# Substitutions in a minibinder against a Uma2 family endonuclease

The target was a Uma2 family endonuclease from a Saprospiraceae bacterium. All structures and binding outcomes here were predicted, with nothing measured.

Target sequence: MEYPTSKEKDQEVHDPLEAYYSGSYTYEDYLKFDFEEMVELIRGKLFRMSPAPQPSHQVIAGNLHRVIANYFVHKPCQVFMAPTDIILPVENRKREKSNTVVQPDICVICNTWLIEDTGVFGSPDWIIEILSPHTRKKDLQDKYSVYEECGVGEYWIVMPEEKLIECFIYEGGKYQRINAFIPGDVISPNRFPDLQLDVAEMLHVPQFKP

Starting design: DDDLDEFYDEIFEEALEAAEKYGDEDMKPIVEAMRKFFEENKEDEMRLYFMILFQGFFKRWKLEKEREAAEQ

Modelled complex:
């Protein structure tokens, strides 16, 4: 791609998804979208996926995925990285009428009959989201709310700038075990206590600038 | 939600107890200010984010106090 032209500059000023933010959509609507960028639906509201993640985000995603995927290599759960469509049964909605389609940074699904060619249809056992300034509200409010409602077993919010991992554990219909972890801690997901993740190692990002 | 408020109220009480245990006169006003903020700003969309930041701050503060006590 060459340098931007005047036509590309006009498109940069105008958000092509602007007309869609006021709507309310389902998974069957999602399947008809023809956008260049990925989108998420949360309770029917359309969210534009951020521009390409920062390299530091990808290093952390790689650190986490490497350890987690190695742990599950010979176990009956599957590990996915974004983008993988997860269709959640918010308000007990059936698949086509689901109003929530997300692409978590990392997720673990042990009920593998939920996995189909086009996506995952049901609640993962473990979701990890890596926070960025652009996604803070979405991850802490919108996604938290739907993951709790749908009974996602464990939800981790990885906060690179804050050097912190917050873990929410689903028990009795609510996230009731809330734990904050910092470098120096070793954490395990509640369901997989022999999987140990060193927080300093997970959050480590090499210095890229000379 | 109300369940998170009760959970974080326990965190605030734990922080006040630790401040007294370690004789930290600066920590108590910080906890009281944060508690007041959370009670008065229940509708703020960044409220959970600040609760999580306080939790991380308290954990780091407590670890430092434990290290200082062990050196004495």
């Amino acid at each position: 791609m060459e340098y931007p032209t005047s036509k590309e500059k006009d498109q940069e000023v105008h958000d092509p998804l602007e007309a869609y933010y006021s709507g309310s959509y389902t998974y069957e609507d999602y399947l008809k979208f023809d956008f260049e960028e990925m989108v998420e639906l949360i309770r029917g509201k359309l969210f534009r996926m951020s521009p390409a993640p920062q390299p530091s985000h990808q290093v952390i995603a790689g650190n986490l995925h490497r350890v987690i995927a190695n742990y599950f290599v010979h176990k009956p759960c599957q590990v996915f990285m974004a983008p993988t469509d997860i269709i959640l049964p918010v308000e007990n909605r059936k698949r086509e009428k689901s109003n929530t389609v997300v692409q978590p940074d990392i997720c673990v699904i042990c009920n593998t009959w939920l996995i189909e060619d086009t996506g995952v249809f049901g609640s993962p056992d473990w979701i990890i989201e890596i926070l960025s300034p652009h996604t803070r509200k979405k991850d802490l409010q919108d996604k938290y709310s739907v993951y709790e409602e749908c009974g996602v077993g464990e939800y981790w919010i990885v906060m690179p700038e804050e050097k912190l991992i917050e873990c929410f554990i689903y028990e009795g219909g609510k996230y009731q075990r809330i734990n904050a972890f910092i470098p120096g801690d070793v954490i395990s997901p509640n369901r997989f206590p022999d999987l140990q993740l060193d927080v300093a190692e997970m959050l480590h990002v090499p210095q890229f600038k000379p | 939600d109300d369940d998170l408020d009760e959970f974080y109220d326990e965190i605030f009480e734990e922080a006040l107890e630790a401040a007294e245990k370690y004789g930290d006169e600066d920590m108590k006003p910080i906890v009281e200010a944060m508690r007041k903020f959370f009670e008065e700003n229940k509708e703020d969309e960044m409220r959970l984010y600040f609760m999580i930041l306080f939790q991380g701050f308290f954990k780091r503060w407590k670890l430092e106090k434990e290290r200082e006590a062990a050196e004495q």

The binder had 72 residues, so every residue numbered above 100 belongs to the target. Its third helix supplied most of the interface: L48, Y49 and I52 covered a hydrophobic patch formed by L140, M159 and L164, while Q55, K59 and R60 lay around A180 and I182. The preceding loop faced R136 and K137, and helix 1 reached Y144 and I178. Each variant was built from and compared with the template, the best design so far.

## 1. R47→F, M51→F

Neither helix 3 residue had a steady target contact. The predicted effect was negative. The phenylalanines found no lasting partners either, and although F7 gained R177, L4 lost Y144.

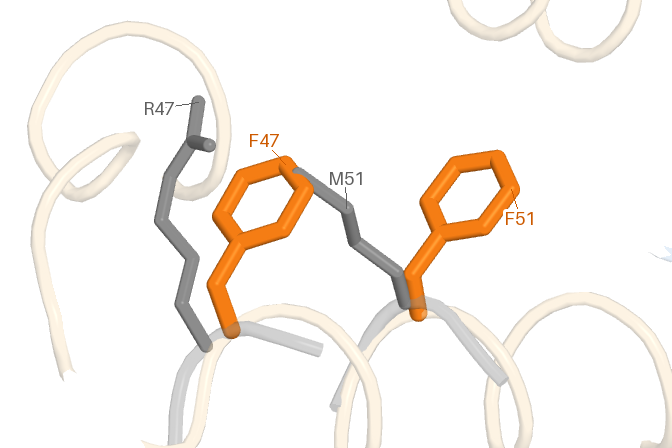
R47→F and M51→F, old side chains gray and new ones orange; target residues, blue in other close-ups, are too distant to appear. These views use one predicted model apiece and draw its polar contacts as dashes; only those that persist from model to model count as bonds in the text.

## 2. L4→F, M46→Q, K59→I

L4 rested on Y144 and M46 on R136. K59 touched I182, hydrogen-bonded to the A180 backbone and formed a salt bridge with D185. This variant had a strongly negative predicted effect. It could not be placed reliably on the target, leaving the cause unresolved.

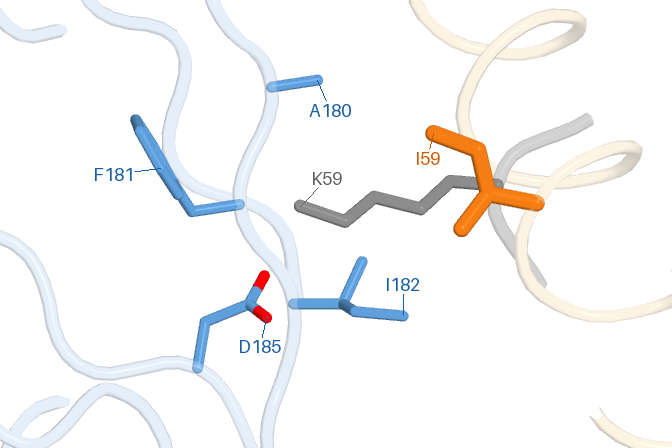
K59→I, overlaid on the template's pose, beside A180, I182 and D185.

## 3. L4→I, E45→D, M46→D

L4 contacted Y144. In the loop, E45 lay against K137 and bonded to Q141 through its own backbone, while M46 touched R136. The predicted effect was positive, and the variant became the template. I4 kept Y144, while D45 and D46 formed salt bridges with K137 and R136, respectively. Matching acidic side chains to this basic helix plausibly helped, though no substitution was isolated.

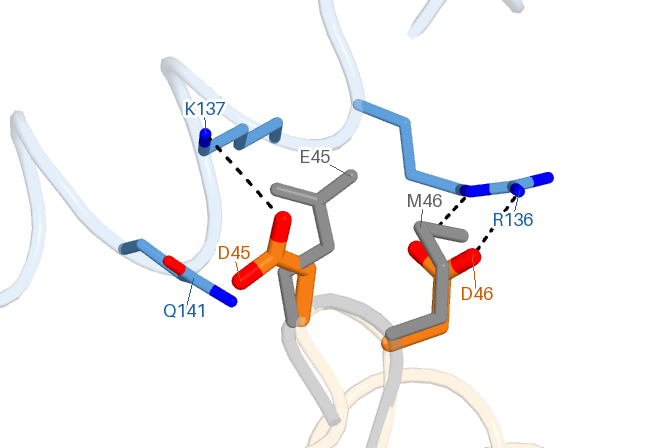
E45→D and M46→D with R136, K137 and Q141.

## 4. D3→A, L48→A

D3, in helix 1, grazed K174, and L48 sat against L140. Together the substitutions had a negative predicted effect. Neither alanine held a target contact. Losing leucine's hydrophobic cover was a likely cost, but D3→A may have contributed.

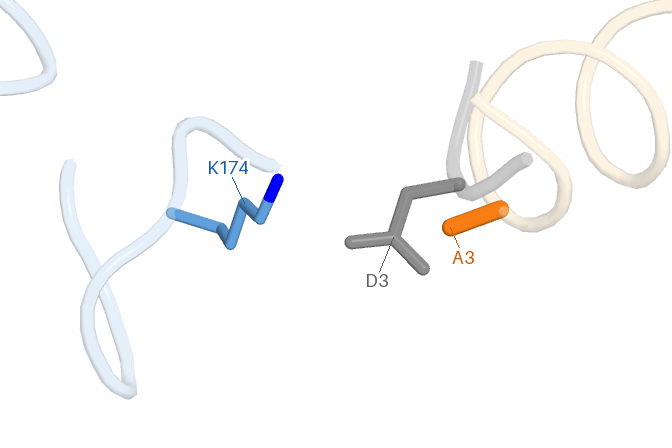
D3→A beside K174.

## 5. D3→S, F57→K, L63→A

D3 lightly touched K174. In helix 3, L63 brushed I182 and F57 had no steady partner. The predicted effect was negative. S3 still grazed K174, while K57 and A63 held no contacts. I4 and F7 gained R177, F7 lost I178, and Q55 traded A180 for a hydrogen bond to N179, suggesting an indirect change in seating.

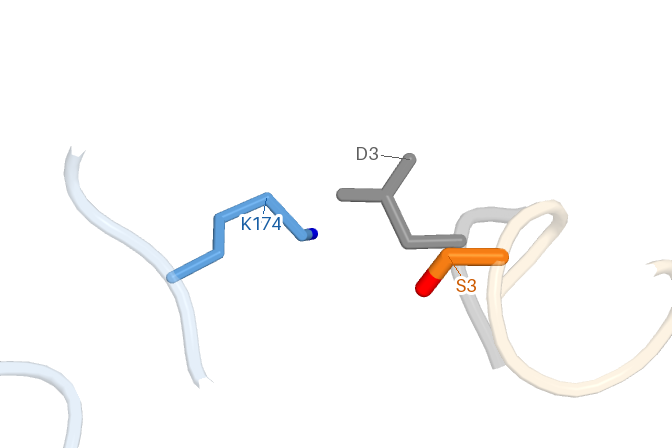
D3→S beside K174.

## 6. D45→H, Q55→S

D45 paired with K137 and bonded to Q141, while Q55 rested on A180. The predicted effect came out negative. H45 stayed against K137 without either polar interaction, and the shorter S55 scarcely reached A180. Either loss could have mattered.

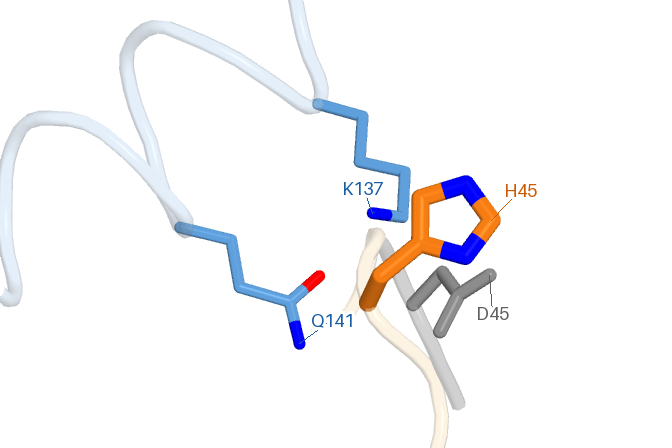
D45→H with K137 and Q141.

## 7. D3→L, K59→L

D3 skimmed K174, and K59 engaged A180, I182 and D185. A large negative effect was predicted, and no dependable binding position emerged. Leucine cannot form lysine's salt bridge, but there were no contacts to show why the cost was so great.

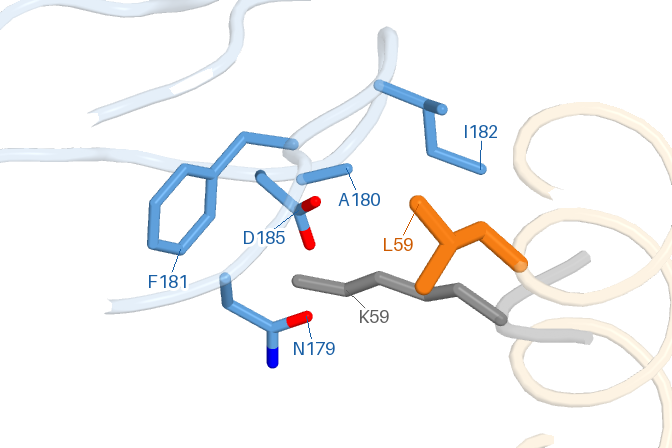
K59→L with A180, I182 and D185.

## 8. F7→H, D46→E, L53→F

F7 in helix 1 lay on I178, D46 paired with R136, and L53 in helix 3 touched E162. The predicted effect was strongly negative. Yet all those contacts survived, and H7 added a hydrogen bond to the I178 backbone, so the contacts did not explain the result.

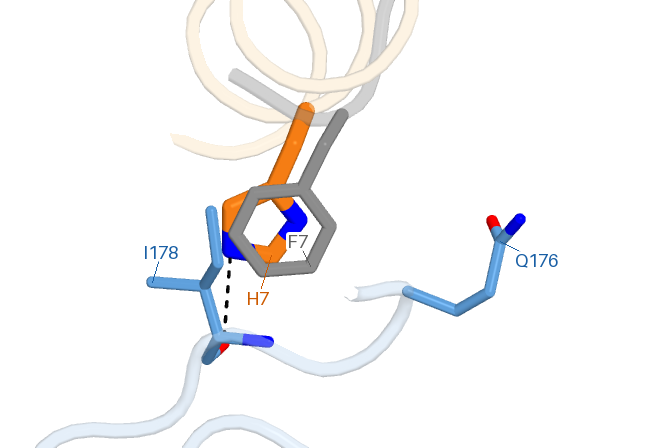
F7→H with Q176 and I178.

## 9. R60→Y, L63→I

R60 hydrogen-bonded to the backbones of E162 and K163 and leaned on I182, which L63 grazed. This pair had a negative predicted effect. Both new residues stayed by I182, but Y60 made neither hydrogen bond. Losing those bonds with nothing gained elsewhere may have been the cost.

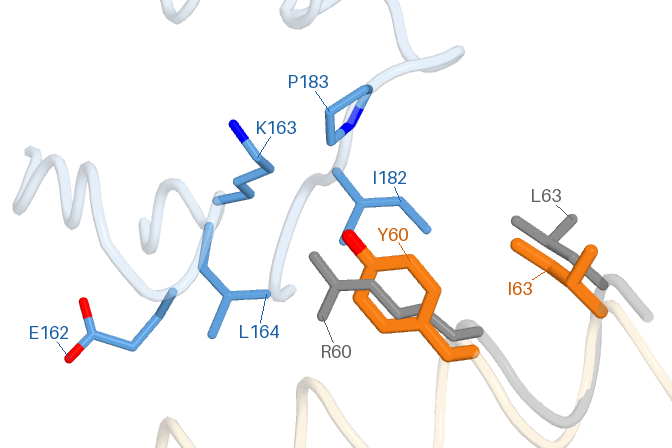
R60→Y and L63→I with E162, K163 and I182.

## 10. Q55→H, R60→Y

Q55 touched A180, while R60 held I182 and the E162 and K163 backbones. The predicted effect was positive, and both substitutions entered the template. H55 hydrogen-bonded to E166 and lay against N179 and A180. Y60 kept I182 and the K163 bond. Elsewhere, L48 gained Y144 and Y49 lost its packing against E162.

Because R60→Y also appeared in variant 9, histidine seemed the likelier contributor, its ring offering both a packing surface and a donor to glutamate. It was never tried alone, however.

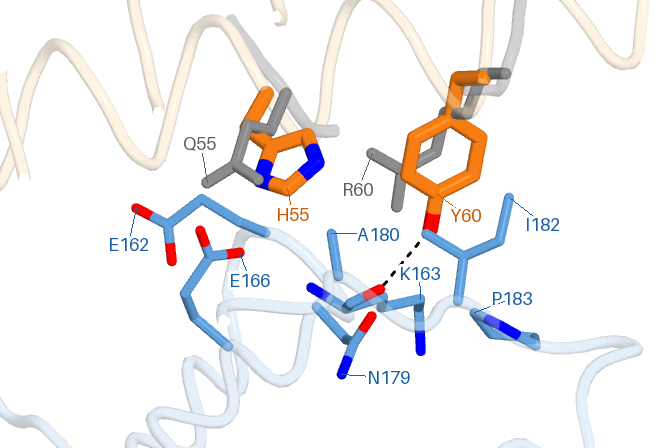
Q55→H and R60→Y with K163, E166, N179, A180 and I182.

## 11. D3→S, F7→N, R47→F

D3 now rested on K174 and F7 on I178, while R47 had no steady partner. The predicted effect was neutral, so the template stayed. S3 and N7 kept those contacts, N7 bonded to the Q176 backbone, and H55 reached I178. F47 remained unengaged. The added contacts may have offset the lost aromatic surface at position 7.

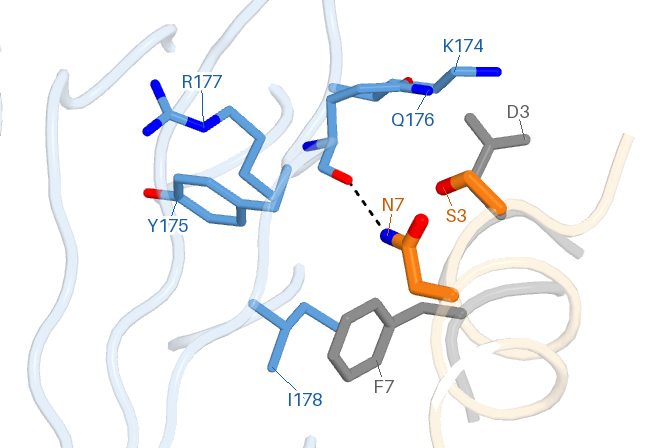
F7→N and D3→S along the target strand from K174 to I178.

## 12. F7→Q, D45→E, K59→M

F7 contacted I178, D45 engaged K137 and Q141, and K59 held A180, I182 and D185. Here the predicted effect was negative. Q7 touched Q176 and I178, E45 kept the salt bridge but lost Q141, and M59 retained only I182. Losing polar contacts at both sites together may have outweighed the gain at position 7.

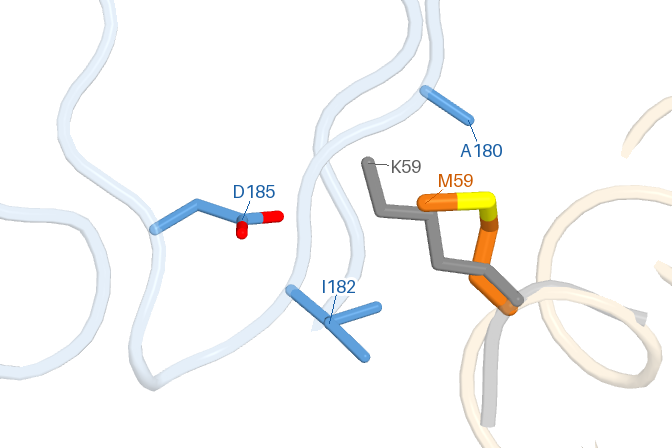
K59→M with A180, I182 and D185.

## 13. D3→N, K59→I, L63→Y

D3 lay against K174, K59 engaged A180, I182 and D185, and L63 brushed I182. Essentially no change was predicted, and the template was retained. N3 added a bond to the Y175 backbone, I59 kept only I182, and Y63 had no steady contact. The binder's loop lost its salt bridges but made new contacts with K137 and K138. Lysine at 59 thus appeared dispensable in this setting, perhaps through compensation elsewhere.

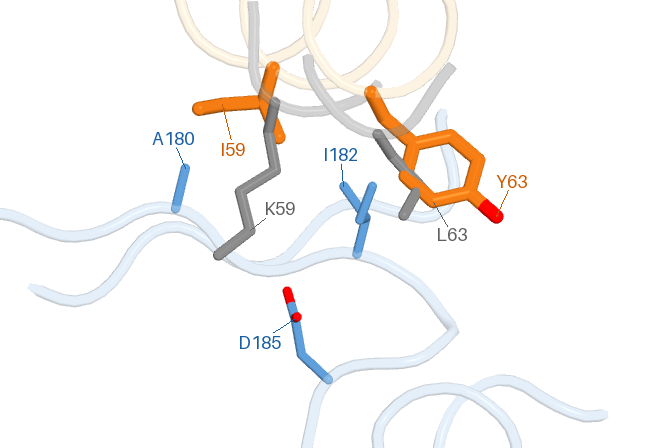
K59→I and L63→Y with A180, I182 and D185.

## 14. D3→S, D44→L, K59→R

D3 touched K174, loop residue D44 had no steady partner, and K59 bonded to A180 and D185 beside I182. The predicted effect was neutral, and nothing was carried forward. S3 kept K174, L44 stayed unengaged, and R59 preserved lysine's interactions, consistent with either basic side chain fitting here.

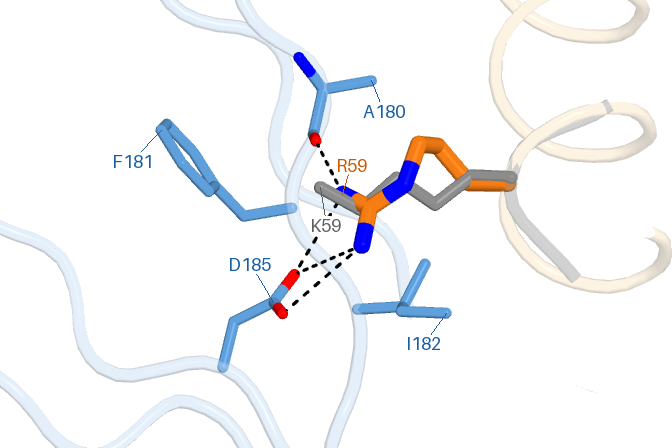
K59→R with A180, I182 and D185.

## 15. F7→N, E13→D, M51→F

F7 rested on I178, while E13 in helix 1 and M51 lacked steady contacts. A positive predicted effect made this variant the template. N7 hydrogen-bonded to the Y175 and Q176 backbones, F51 grazed E166 and I178, and D13 stayed unengaged. Y8 gained a hydrogen bond to Y144 and H55 reached I178, while D45 lost its backbone bond to Q141.

Asparagine's amide suits an exposed strand backbone. Still, F7→N had appeared in a neutral variant and M51→F in a negative one, so the benefit probably depended on context.

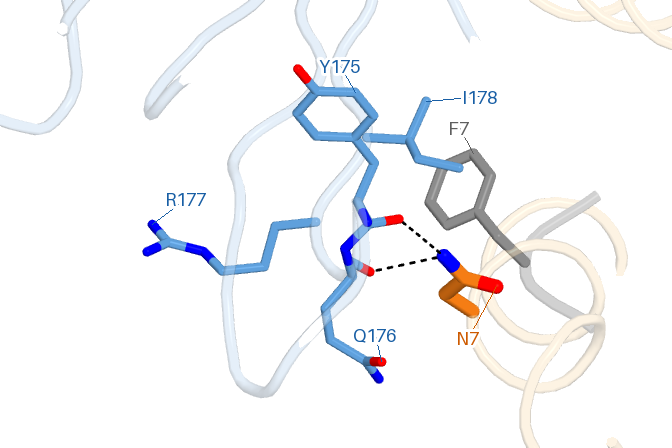
F7→N with Y175, Q176, R177 and I178.

## The resulting design

Variant 15 was the best overall, predicted to be far better than the start, with a confidently modelled interface. It carried L4→I, F7→N, E13→D, E45→D, M46→D, M51→F, Q55→H and R60→Y.

Final sequence: DDDIDENYDEIFDEALEAAEKYGDEDMKPIVEAMRKFFEENKEDDDRLYFFILFHGFFKYWKLEKEREAAEQ

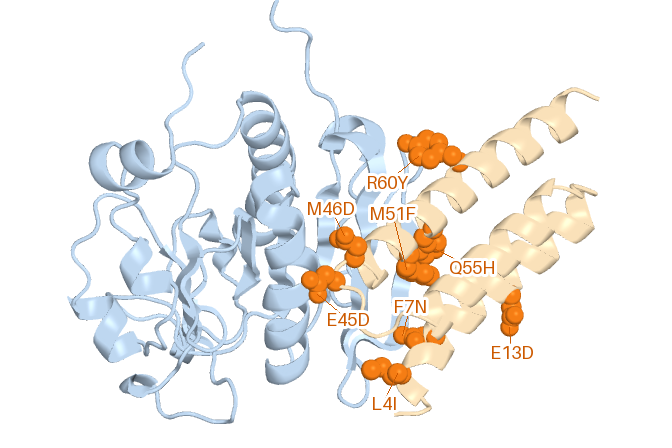
The final complex, with the target pale blue, the binder pale orange and substituted side chains as orange spheres.

## What this target wants from a binder

The predictions favored a hydrophobic center on helix 3, with L48, Y49 and I52 covering target L140, M159, L164 and F168. Around it they favored polar partners: aspartates at 45 and 46 facing K137 and R136, histidine at 55 bonding to E166 in combination with tyrosine at 60, and asparagine at 7 against the Y175–Q176 backbone. Lysine or arginine at 59 suited D185.

Most variants with a hydrophobic residue at 59 fared worse, though one was neutral. The predictions also disfavored variants that shortened L48, replaced D45, or combined H7, E46 and F53. Because substitutions always came in groups, these preferences apply most securely to the combinations tried.